How does a small protein grip a surface where oily side chains lie among charged ones? Covering nonpolar groups is usually rewarded, but burying a charge without a partner is costly. That is the problem posed by this site, made of helices and loops, on a Sel1 repeat family protein from Bradyrhizobium (possibly a single domain of it).

Target sequence: MVMGQARFGTVQDLLQAYPMARYDIGKAEADKPSLDFLQEAADAGNWHQAVSFCAYLLPRRVAVAWGCRSLRRMFDHFDADDSRSLNFAETWVHQSDEQSRNKALAVGNANDPEQPATWLALAAGWSGGSVVPAEFAPVEAKPDQAARAVRAAVLIGLCRLSRDSRDRIMTTCLKDGIQLARGEPRPPR

The starting binder has 65 residues and meets the target with two helices: MEERRKRKEKIYKFLQRMGKPIGILLMLVIKKIKDSDDDDAPFIRAYAKDLFEFYDKIAKVLEKS

Backbone model:
């Protein structure tokens, strides 16, 4: 599987691009192939490590899509605010234009960051362009901020899962992420 | 006077909205390394500096207007 959406060949490549990610992903062998690292963390049930690494490994748009799908696997119901967060994040995933990004950012800034869905709207909003109102000089988020937000969404969601369902749901979420990273199967757009 | 008050309130509200997510990101890292050895303080400081650098850049841009 050579044509995946994994951005980095090894853990070291990821950490060179995102030095602060080591604090999120924990102990890792630097020269290990990134797909092997992700697969092994998921197989071992190291959910925190696997989720963190997956969020950094995927391209921003794909990571946000993965985060949204993961939350929809975790929870059957979202209130009005959380539904808006997910819907605007997913709209940005599909449209990837400045208008959809700004709408996601506005919802993410307005909603409660203790809710996991808020973080996906923030992740979309932090994925390029200015994060301050247009009357001010533009400020872009740091390159790794979208990944940090996706990680936060999935980890906050994980903490809310019942013990009885956690391993099953997280296995499915990480299977999705690994399939995206490997690039197969590739769904139509 | 009212215009200046509204502008200051808008800036403060925006900074307040950005500060809470930054704090939560830091908390997620602290929880992960909370029980580590004596050397975790430099990691926490570096991570906090990185997160607040983004916040400080926003605050400086808003205050220059």
């Amino acid at each position: 599987m050579v044509m995946g959406q994994a951005r980095f060949g090894t853990v070291q490549d990821l950490l060179q691009a995102y030095p602060m990610a080591r604090y999120d992903i924990g102990k890792a062998e630097a020269d290990k192939p990134s797909l092997d690292f992700l697969q092994e963390a998921a197989d071992a049930g190291n959910w925190h490590q696997a989720v963190s690494f997956c969020a950094y490994l995927l391209p921003r748009r794909v990571a946000v899509a993965w985060g949204c799908r993961s939350l929809r696997r975790m929870f059957d119901h979202f209130d009005a605010d959380d539904s808006r967060s997910l819907n605007f994040a997913e709209t940005w995933v599909h449209q990837s234009d400045e208008q959809s990004r700004n709408k996601a950012l506005a919802v993410g800034n307005a909603n409660d960051p203790e809710q996991p869905a808020t973080w996906l709207a923030l992740a979309a909003g932090w994925s390029g362009g200015s994060v301050v109102p247009a009357e001010f000089a533009p400020v872009e988020a740091k390159p790794d901020q979208a990944a940090r937000a996706v990680r936060a969404a999935v980890l906050i969601g994980l903490c809310r899962l019942s013990r009885d369902s956690r391993d099953r749901i997280m296995t499915t979420c990480l299977k999705d992420g690994i399939q995206l990273a490997r690039g197969e199967p590739r769904p139509p757009r | 006077m009212e215009e200046r008050r509204k502008r200051k309130e808008k800036i403060y509200k925006f900074l307040q909205r950005m500060g809470k997510p930054i704090g939560i990101l830091l908390m997620l890292v602290i929880k992960k390394i909370k029980d580590s050895d004596d050397d975790d303080a430099p990691f926490i400081r570096a991570y906090a500096k990185d997160l607040f650098e983004f916040y400080d850049k926003i605050a400086k841009v808003l205050e220059k207007s």

Every structure and effect described here is a model's prediction, untested by experiment. Each mutant is made from and compared with the parent sequence, meaning the best design so far. Substitutions always refer to the binder.

Q: Is F43I predicted to give a better binder, a worse one or an equivalent one?

A: Equivalent. Phe43, in the binder's second helix, rests against the target's Tyr23, and isoleucine keeps that contact. A nonpolar side chain seems to suffice here without an aromatic ring. The parent sequence stays.

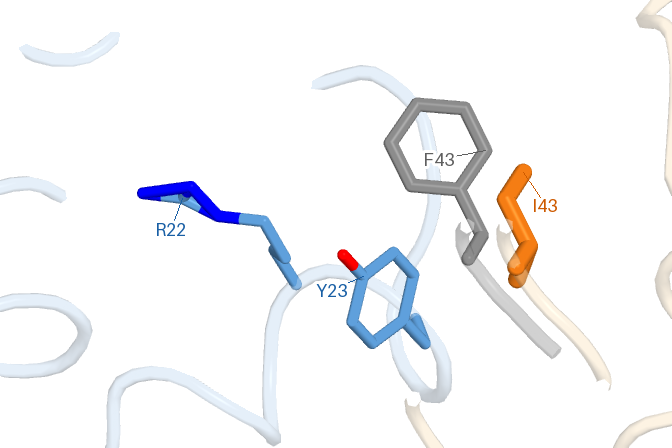
F43I beside the target's Arg22 and Tyr23, with the old side chain in gray, the new one in orange and target residues in blue. Each close-up shows one of several predicted models, with close polar atoms joined by dashes; the description keeps to bonds found in a majority of the models.

Q: In which direction does A46L/L62K shift predicted affinity?

A: Sharply downward, and the mutant is dropped. In the second helix, Ala46 only grazes the target's Met20 and Tyr23, while Leu62 lies against Val132 and Phe136 of a target loop. The mutant cannot be placed reliably, so its contacts are unknown. Lysine may suit that oily loop poorly, or leucine may crowd position 46.

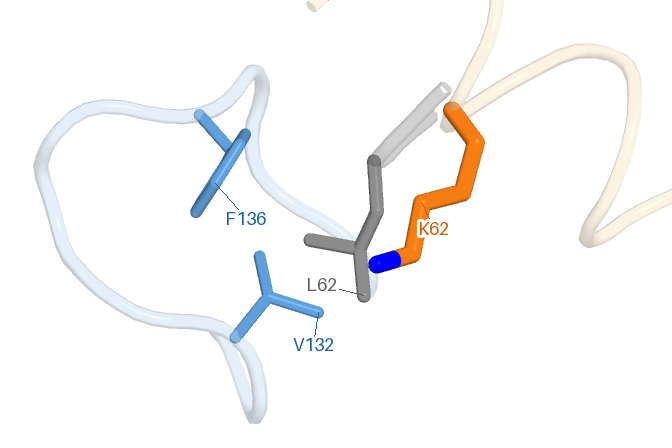
L62K, overlaid on the parent's pose, with the target's Val132 and Phe136.

Q: Could you check whether F14N/F54L gives the target a stronger predicted partner than the parent sequence?

A: No, a much weaker one, which is discarded. Phe14, in the first helix, covers the target's Val132 and Pro133; Phe54, in the second, meets its Val131, Ala141 and Gln145. No dependable pose emerges for the mutant. Removing both rings plausibly strips nonpolar cover from this loop, though their separate costs are unknown.

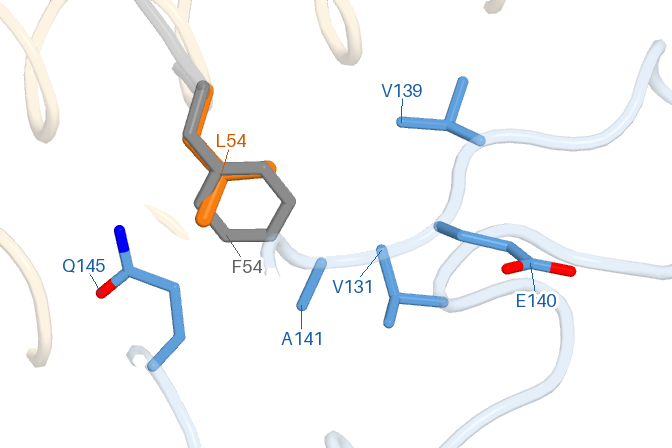
F54L with the target's Val131, Val139, Glu140, Ala141 and Gln145.

Q: Evaluate K10R/D50Y: is predicted binding better, worse or equivalent?

A: Worse, so the parent sequence stands. Lys10, in the first helix, forms a salt bridge with the target's Glu135. Asp50, in the second, pairs with the target's Lys142 and Arg148, touches its Met20 and sits near its like-charged Asp144. The mutant's placement is uncertain. Arginine preserves the charge at 10, so tyrosine's bulk at 50 is a suspect, but neither substitution is tested alone.

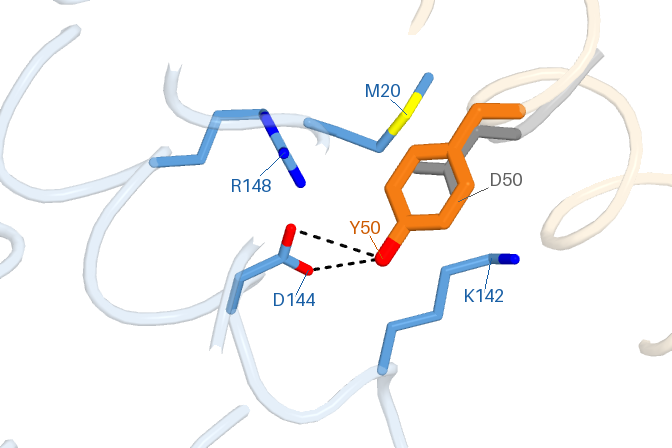
D50Y with the target's Met20, Lys142, Asp144 and Arg148.

Q: Which way is K20R/K32Q expected to move affinity?

A: Upward, and this mutant becomes the parent sequence. Both positions are in the first helix. Arg20 keeps lysine's salt bridges to the target's Asp112 and Glu114 and its contact with Pro113. Gln32 keeps lysine's hydrogen bond to the backbone of the target's Asp24 and adds one to the target's Arg151. A neutral amide may be a better neighbor for that arginine than another positive charge, although the credit belongs to the pair.

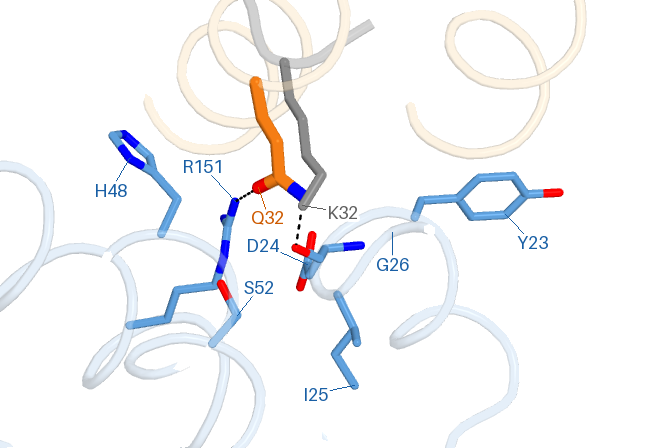
K32Q with nearby target residues, including Asp24, His48 and Arg151.

Q: Does R17E offer the target a stronger partner in the model?

A: No, a weaker one, and Arg17 stays. Both arginine and glutamate at this first-helix position merely brush the target's Asn109, so direct contacts do not explain the loss. One possibility is that a negative charge is unwelcome near the target loop carrying Asp112 and Glu114.

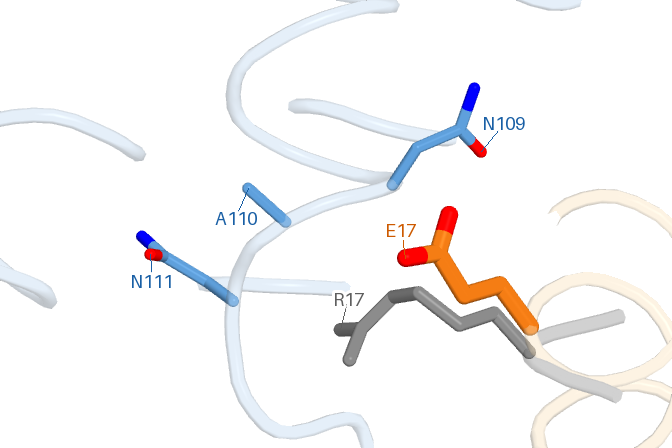
R17E with the target's Asn109, Ala110 and Asn111.

Q: Is R20Y/D50N computed to bind better, worse or equivalently?

A: Far worse, and it is set aside. Neutral tyrosine cannot reproduce Arg20's salt bridges to the target's Asp112 and Glu114, nor can asparagine reproduce Asp50's to the target's Lys142 and Arg148. The model finds no trustworthy arrangement for the complex. Either substitution, or their combination, could be responsible, so this does not show that both charges are needed.

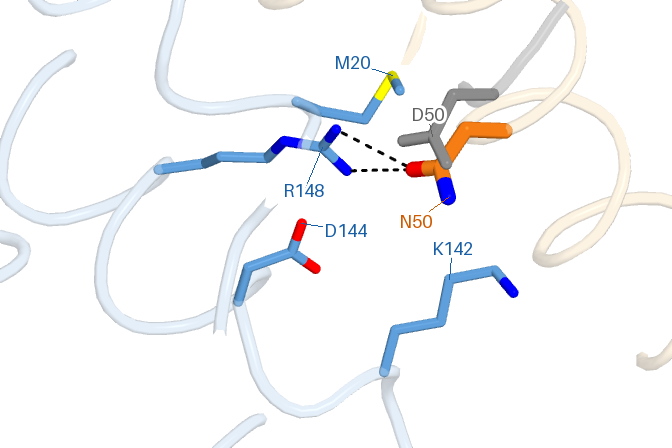
D50N with the target's Met20, Lys142, Asp144 and Arg148.

Q: Predict the direction in which L25Q/D50G shifts affinity.

A: Neither direction; affinity is likely about unchanged, and the parent sequence is kept. Leu25, in the first helix, touches the target's Trp119 and Arg148. Glutamine lies against the target's Trp119 and Trp126 and hydrogen-bonds to its Gln145. Gly50 gives up aspartate's salt bridges.

The pose also shifts. Among other changes, binder Ile11 leaves the target's Phe136, while binder Asp40 and Ile44 reach the target's Tyr23 and Met20. New contacts may offset the losses, but Asp50 appears dispensable in this setting.

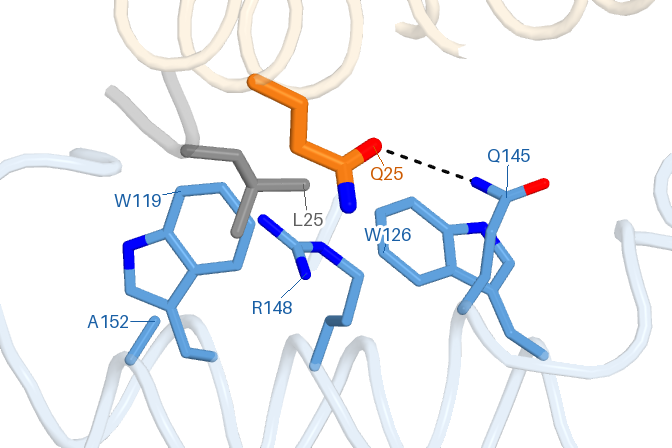
L25Q with the target's Trp119, Trp126, Gln145, Arg148 and Ala152.

Q: Could you check whether M18Q makes a stronger predicted partner for the target?

A: Yes, a stronger one, and Gln18 joins the parent sequence. Methionine and glutamine at this first-helix position both make only glancing contact with the target's Asn109, which leaves the gain unexplained. A polar side chain may simply suit the rim of the interface better.

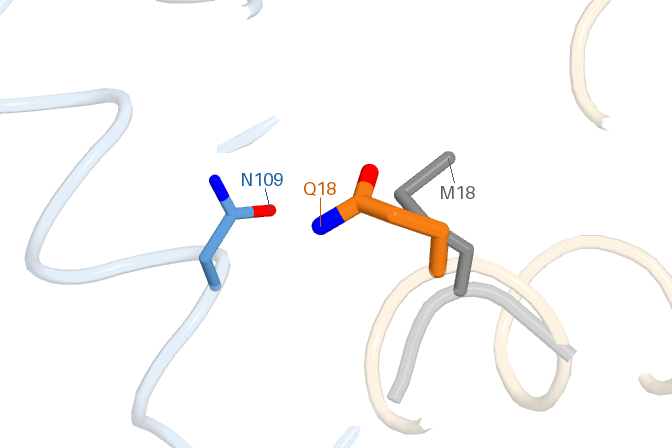
M18Q beside the target's Asn109.

Q: Evaluate P21Y: is the predicted binder better, worse or equivalent?

A: Better, and it becomes the parent sequence. Pro21, in the first helix, nestles against the target's Pro113, Trp119 and Leu122. Tyrosine keeps these contacts, reaches the target's Trp126 and hydrogen-bonds to its Asn109. The ring probably fills this nonpolar patch more fully, and replacing proline may also steady the helix.

Elsewhere, binder Arg17 gains a hydrogen bond to the backbone of the target's Asn111. The improvement comes despite lost salt bridges from binder Arg20 and Glu53 to the target's Glu114 and Lys142, respectively.

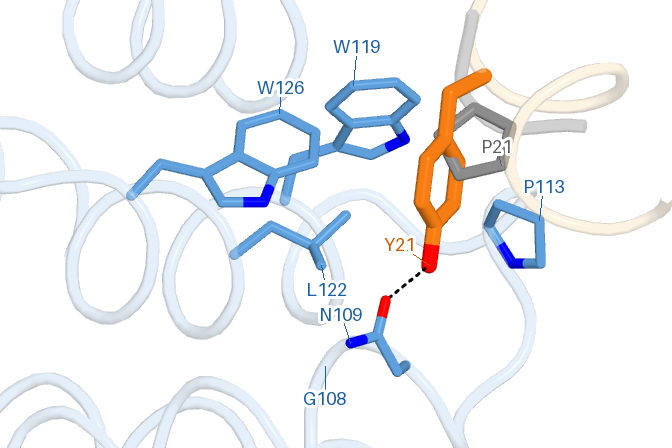
P21Y with the target's Gly108, Asn109, Pro113, Trp119, Leu122 and Trp126.

Q: In which direction does I24V shift predicted affinity?

A: Neither, so Ile24 remains. In the first helix, isoleucine touches the target's Pro113 and Trp119, whereas the shorter valine holds only Trp119. The extra reach seems to matter little.

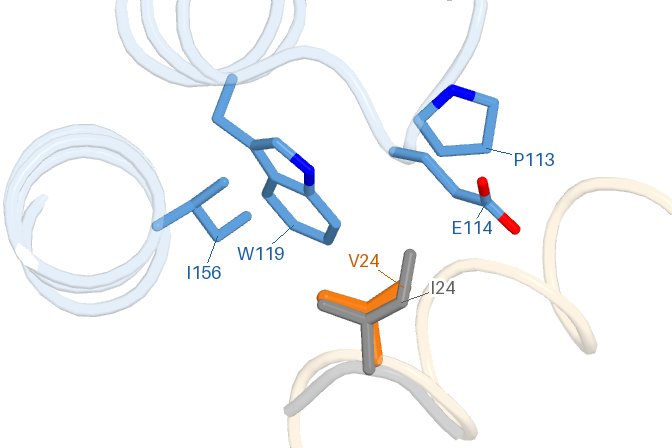
I24V with the target's Pro113, Glu114, Trp119 and Ile156.

Q: Would M27R/S65Q give the target a stronger partner, according to the model?

A: No, an equivalent one, and neither substitution is kept. Met27, in the first helix, has no lasting contact with the target, while arginine forms a salt bridge to its Glu114. At the binder's tail, glutamine loses Ser65's contact with the target's Phe136. The effects may cancel, or both may be small.

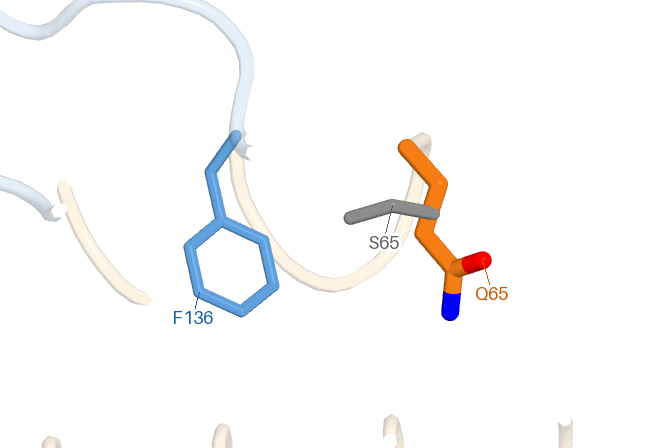
S65Q with the target's Phe136.

Q: Is V29L predicted to be better, worse or equivalent?

A: Equivalent, and Val29 stays. Both side chains at this first-helix position lean on the target's Tyr23. Neighboring binder Leu28 picks up the target's Ile156, but that extra nonpolar contact brings no clear benefit.

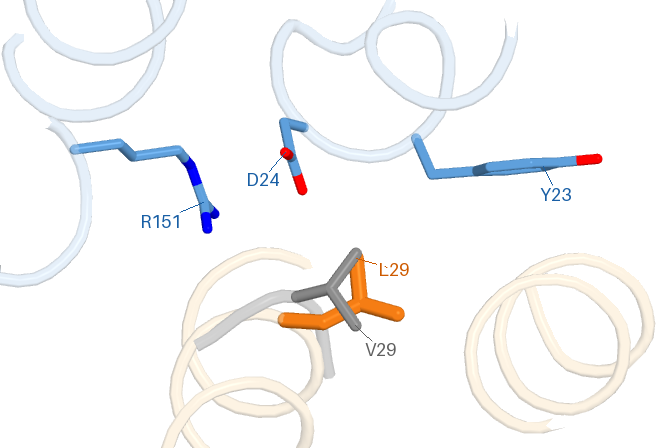
V29L with the target's Tyr23, Asp24 and Arg151.

Q: Which way is L62E expected to move affinity?

A: Downward, so Leu62 is retained. Leucine's contacts with the target's Val132 and Phe136 vanish. Glu62 instead makes a backbone-to-backbone hydrogen bond with the target's Ala137, which uses none of its side chain. Nearby contacts rearrange, with binder Val61 replacing Ser65 against the target's Phe136. Taken with the earlier mutant containing L62K, this suggests that the patch prefers a hydrocarbon to either charge.

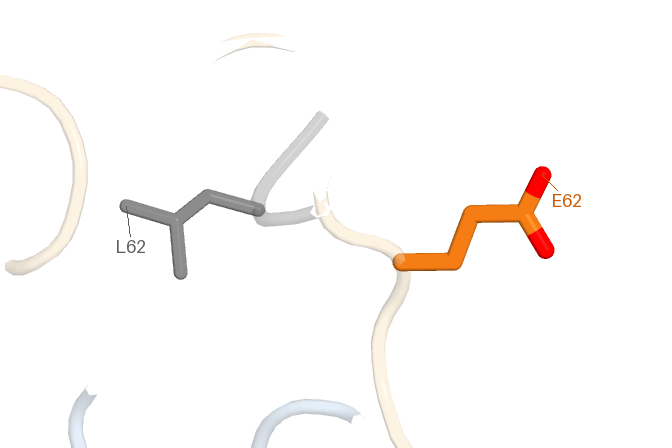
L62E, with the old binder overlaid on the new pose and no target residue near enough to be drawn.

Q: Could you check whether I24V/D50K gives the target a stronger predicted partner?

A: No, an equivalent one, leaving the parent sequence unchanged. Val24 here keeps both of isoleucine's target contacts, Pro113 and Trp119. Lys50 still touches the target's Met20 but loses the salt bridges to its Lys142 and Arg148, while escaping the repulsion from its Asp144. Several contacts shift elsewhere. Since I24V alone is neutral, the charge reversal itself appears tolerated, perhaps because this part of the target carries both charges.

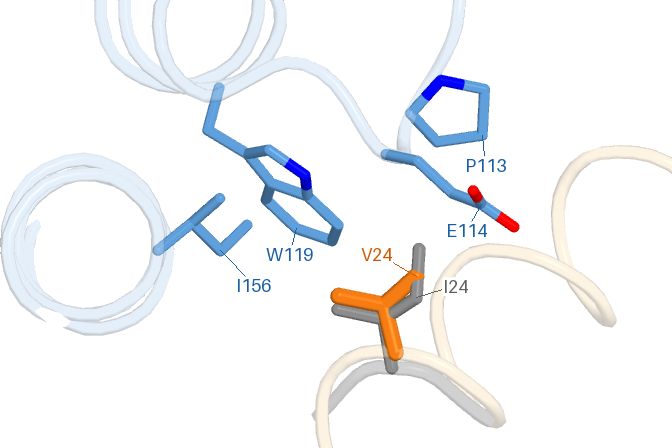
I24V with the target's Pro113, Glu114, Trp119 and Ile156.

Q: Evaluate S36E: is computed binding better, worse or equivalent?

A: Equivalent, and it is not adopted. Ser36, in the loop between the binder's helices, makes no persistent target contact. Glutamate just skims the target's Gly26 and Lys27 without forming a salt bridge, so the position seems peripheral.

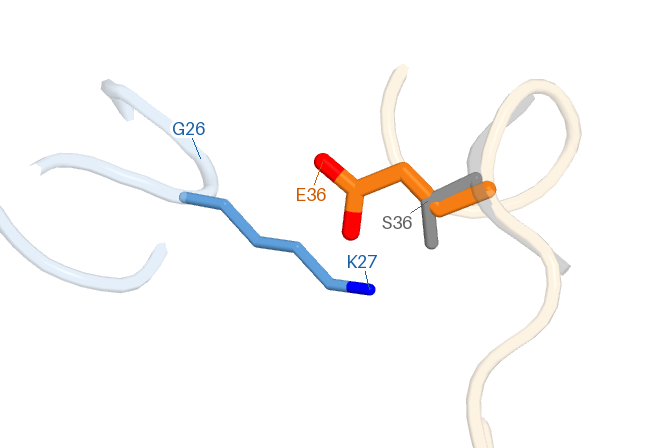
S36E with the target's Gly26 and Lys27.

Q: Predict the direction in which L25E shifts affinity.

A: Neither; affinity likely stays about the same, and Leu25 remains. Glutamate keeps leucine's contact with the target's Trp119 and adds a salt bridge to its Arg148. That pairing may only repay the cost of drawing a charge out of water.

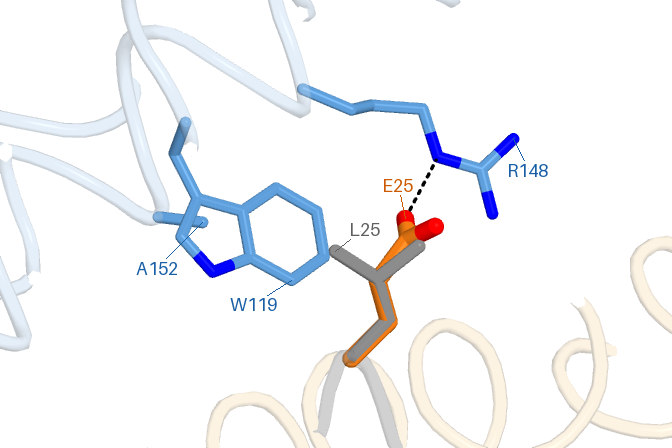
L25E with the target's Trp119, Arg148 and Ala152.

The best design overall carries M18Q/K20R/P21Y/K32Q. It is predicted to bind far better than the starting design, with a confidently modelled interface.

Final sequence: MEERRKRKEKIYKFLQRQGRYIGILLMLVIKQIKDSDDDDAPFIRAYAKDLFEFYDKIAKVLEKS

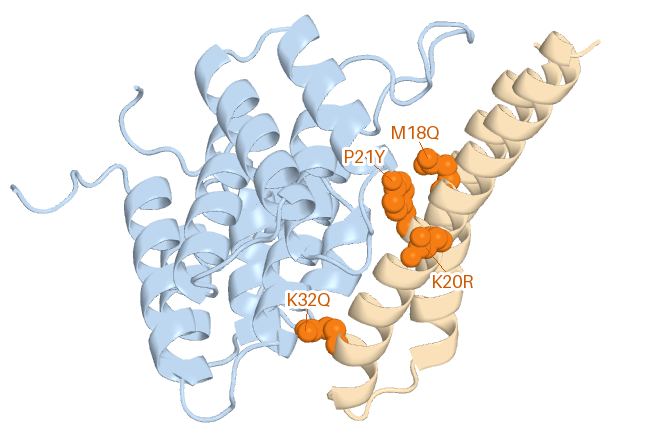
The final complex, with the target in pale blue, the binder in pale orange and the side chains that differ from the start as orange spheres.

For this target, the predictions favor good coverage of two nonpolar areas. At the target's Pro113, Trp119, Leu122 and Trp126, they favor tyrosine over proline at binder position 21, with a hydrogen bond to the target's Asn109 and support from isoleucine or valine at 24. Along the target loop from Val131 to Val139, they favor leucine at 62 and keeping the phenylalanine pair at 14 and 54. The target's Tyr23 accepts either nonpolar side chain tried at 29 and at 43.

Around these areas, the predictions favor arginine at 17 and 20, near the target's Asn109 and Asp112, and glutamine at 18 and 32. Arg20 and Gln32 are supported only as a pair, and in the final model Gln32 rests against the target's His48 without its earlier hydrogen bonds. Position 25 accepts polar side chains, and position 50 can do without its negative charge.

The predictions argue against a charge at 62, glutamate at 17, and the combinations F14N/F54L, K10R/D50Y and R20Y/D50N. They also caution against valuing a salt bridge for its own sake, since the mutants that add one at 25 or 27 show no clear gain.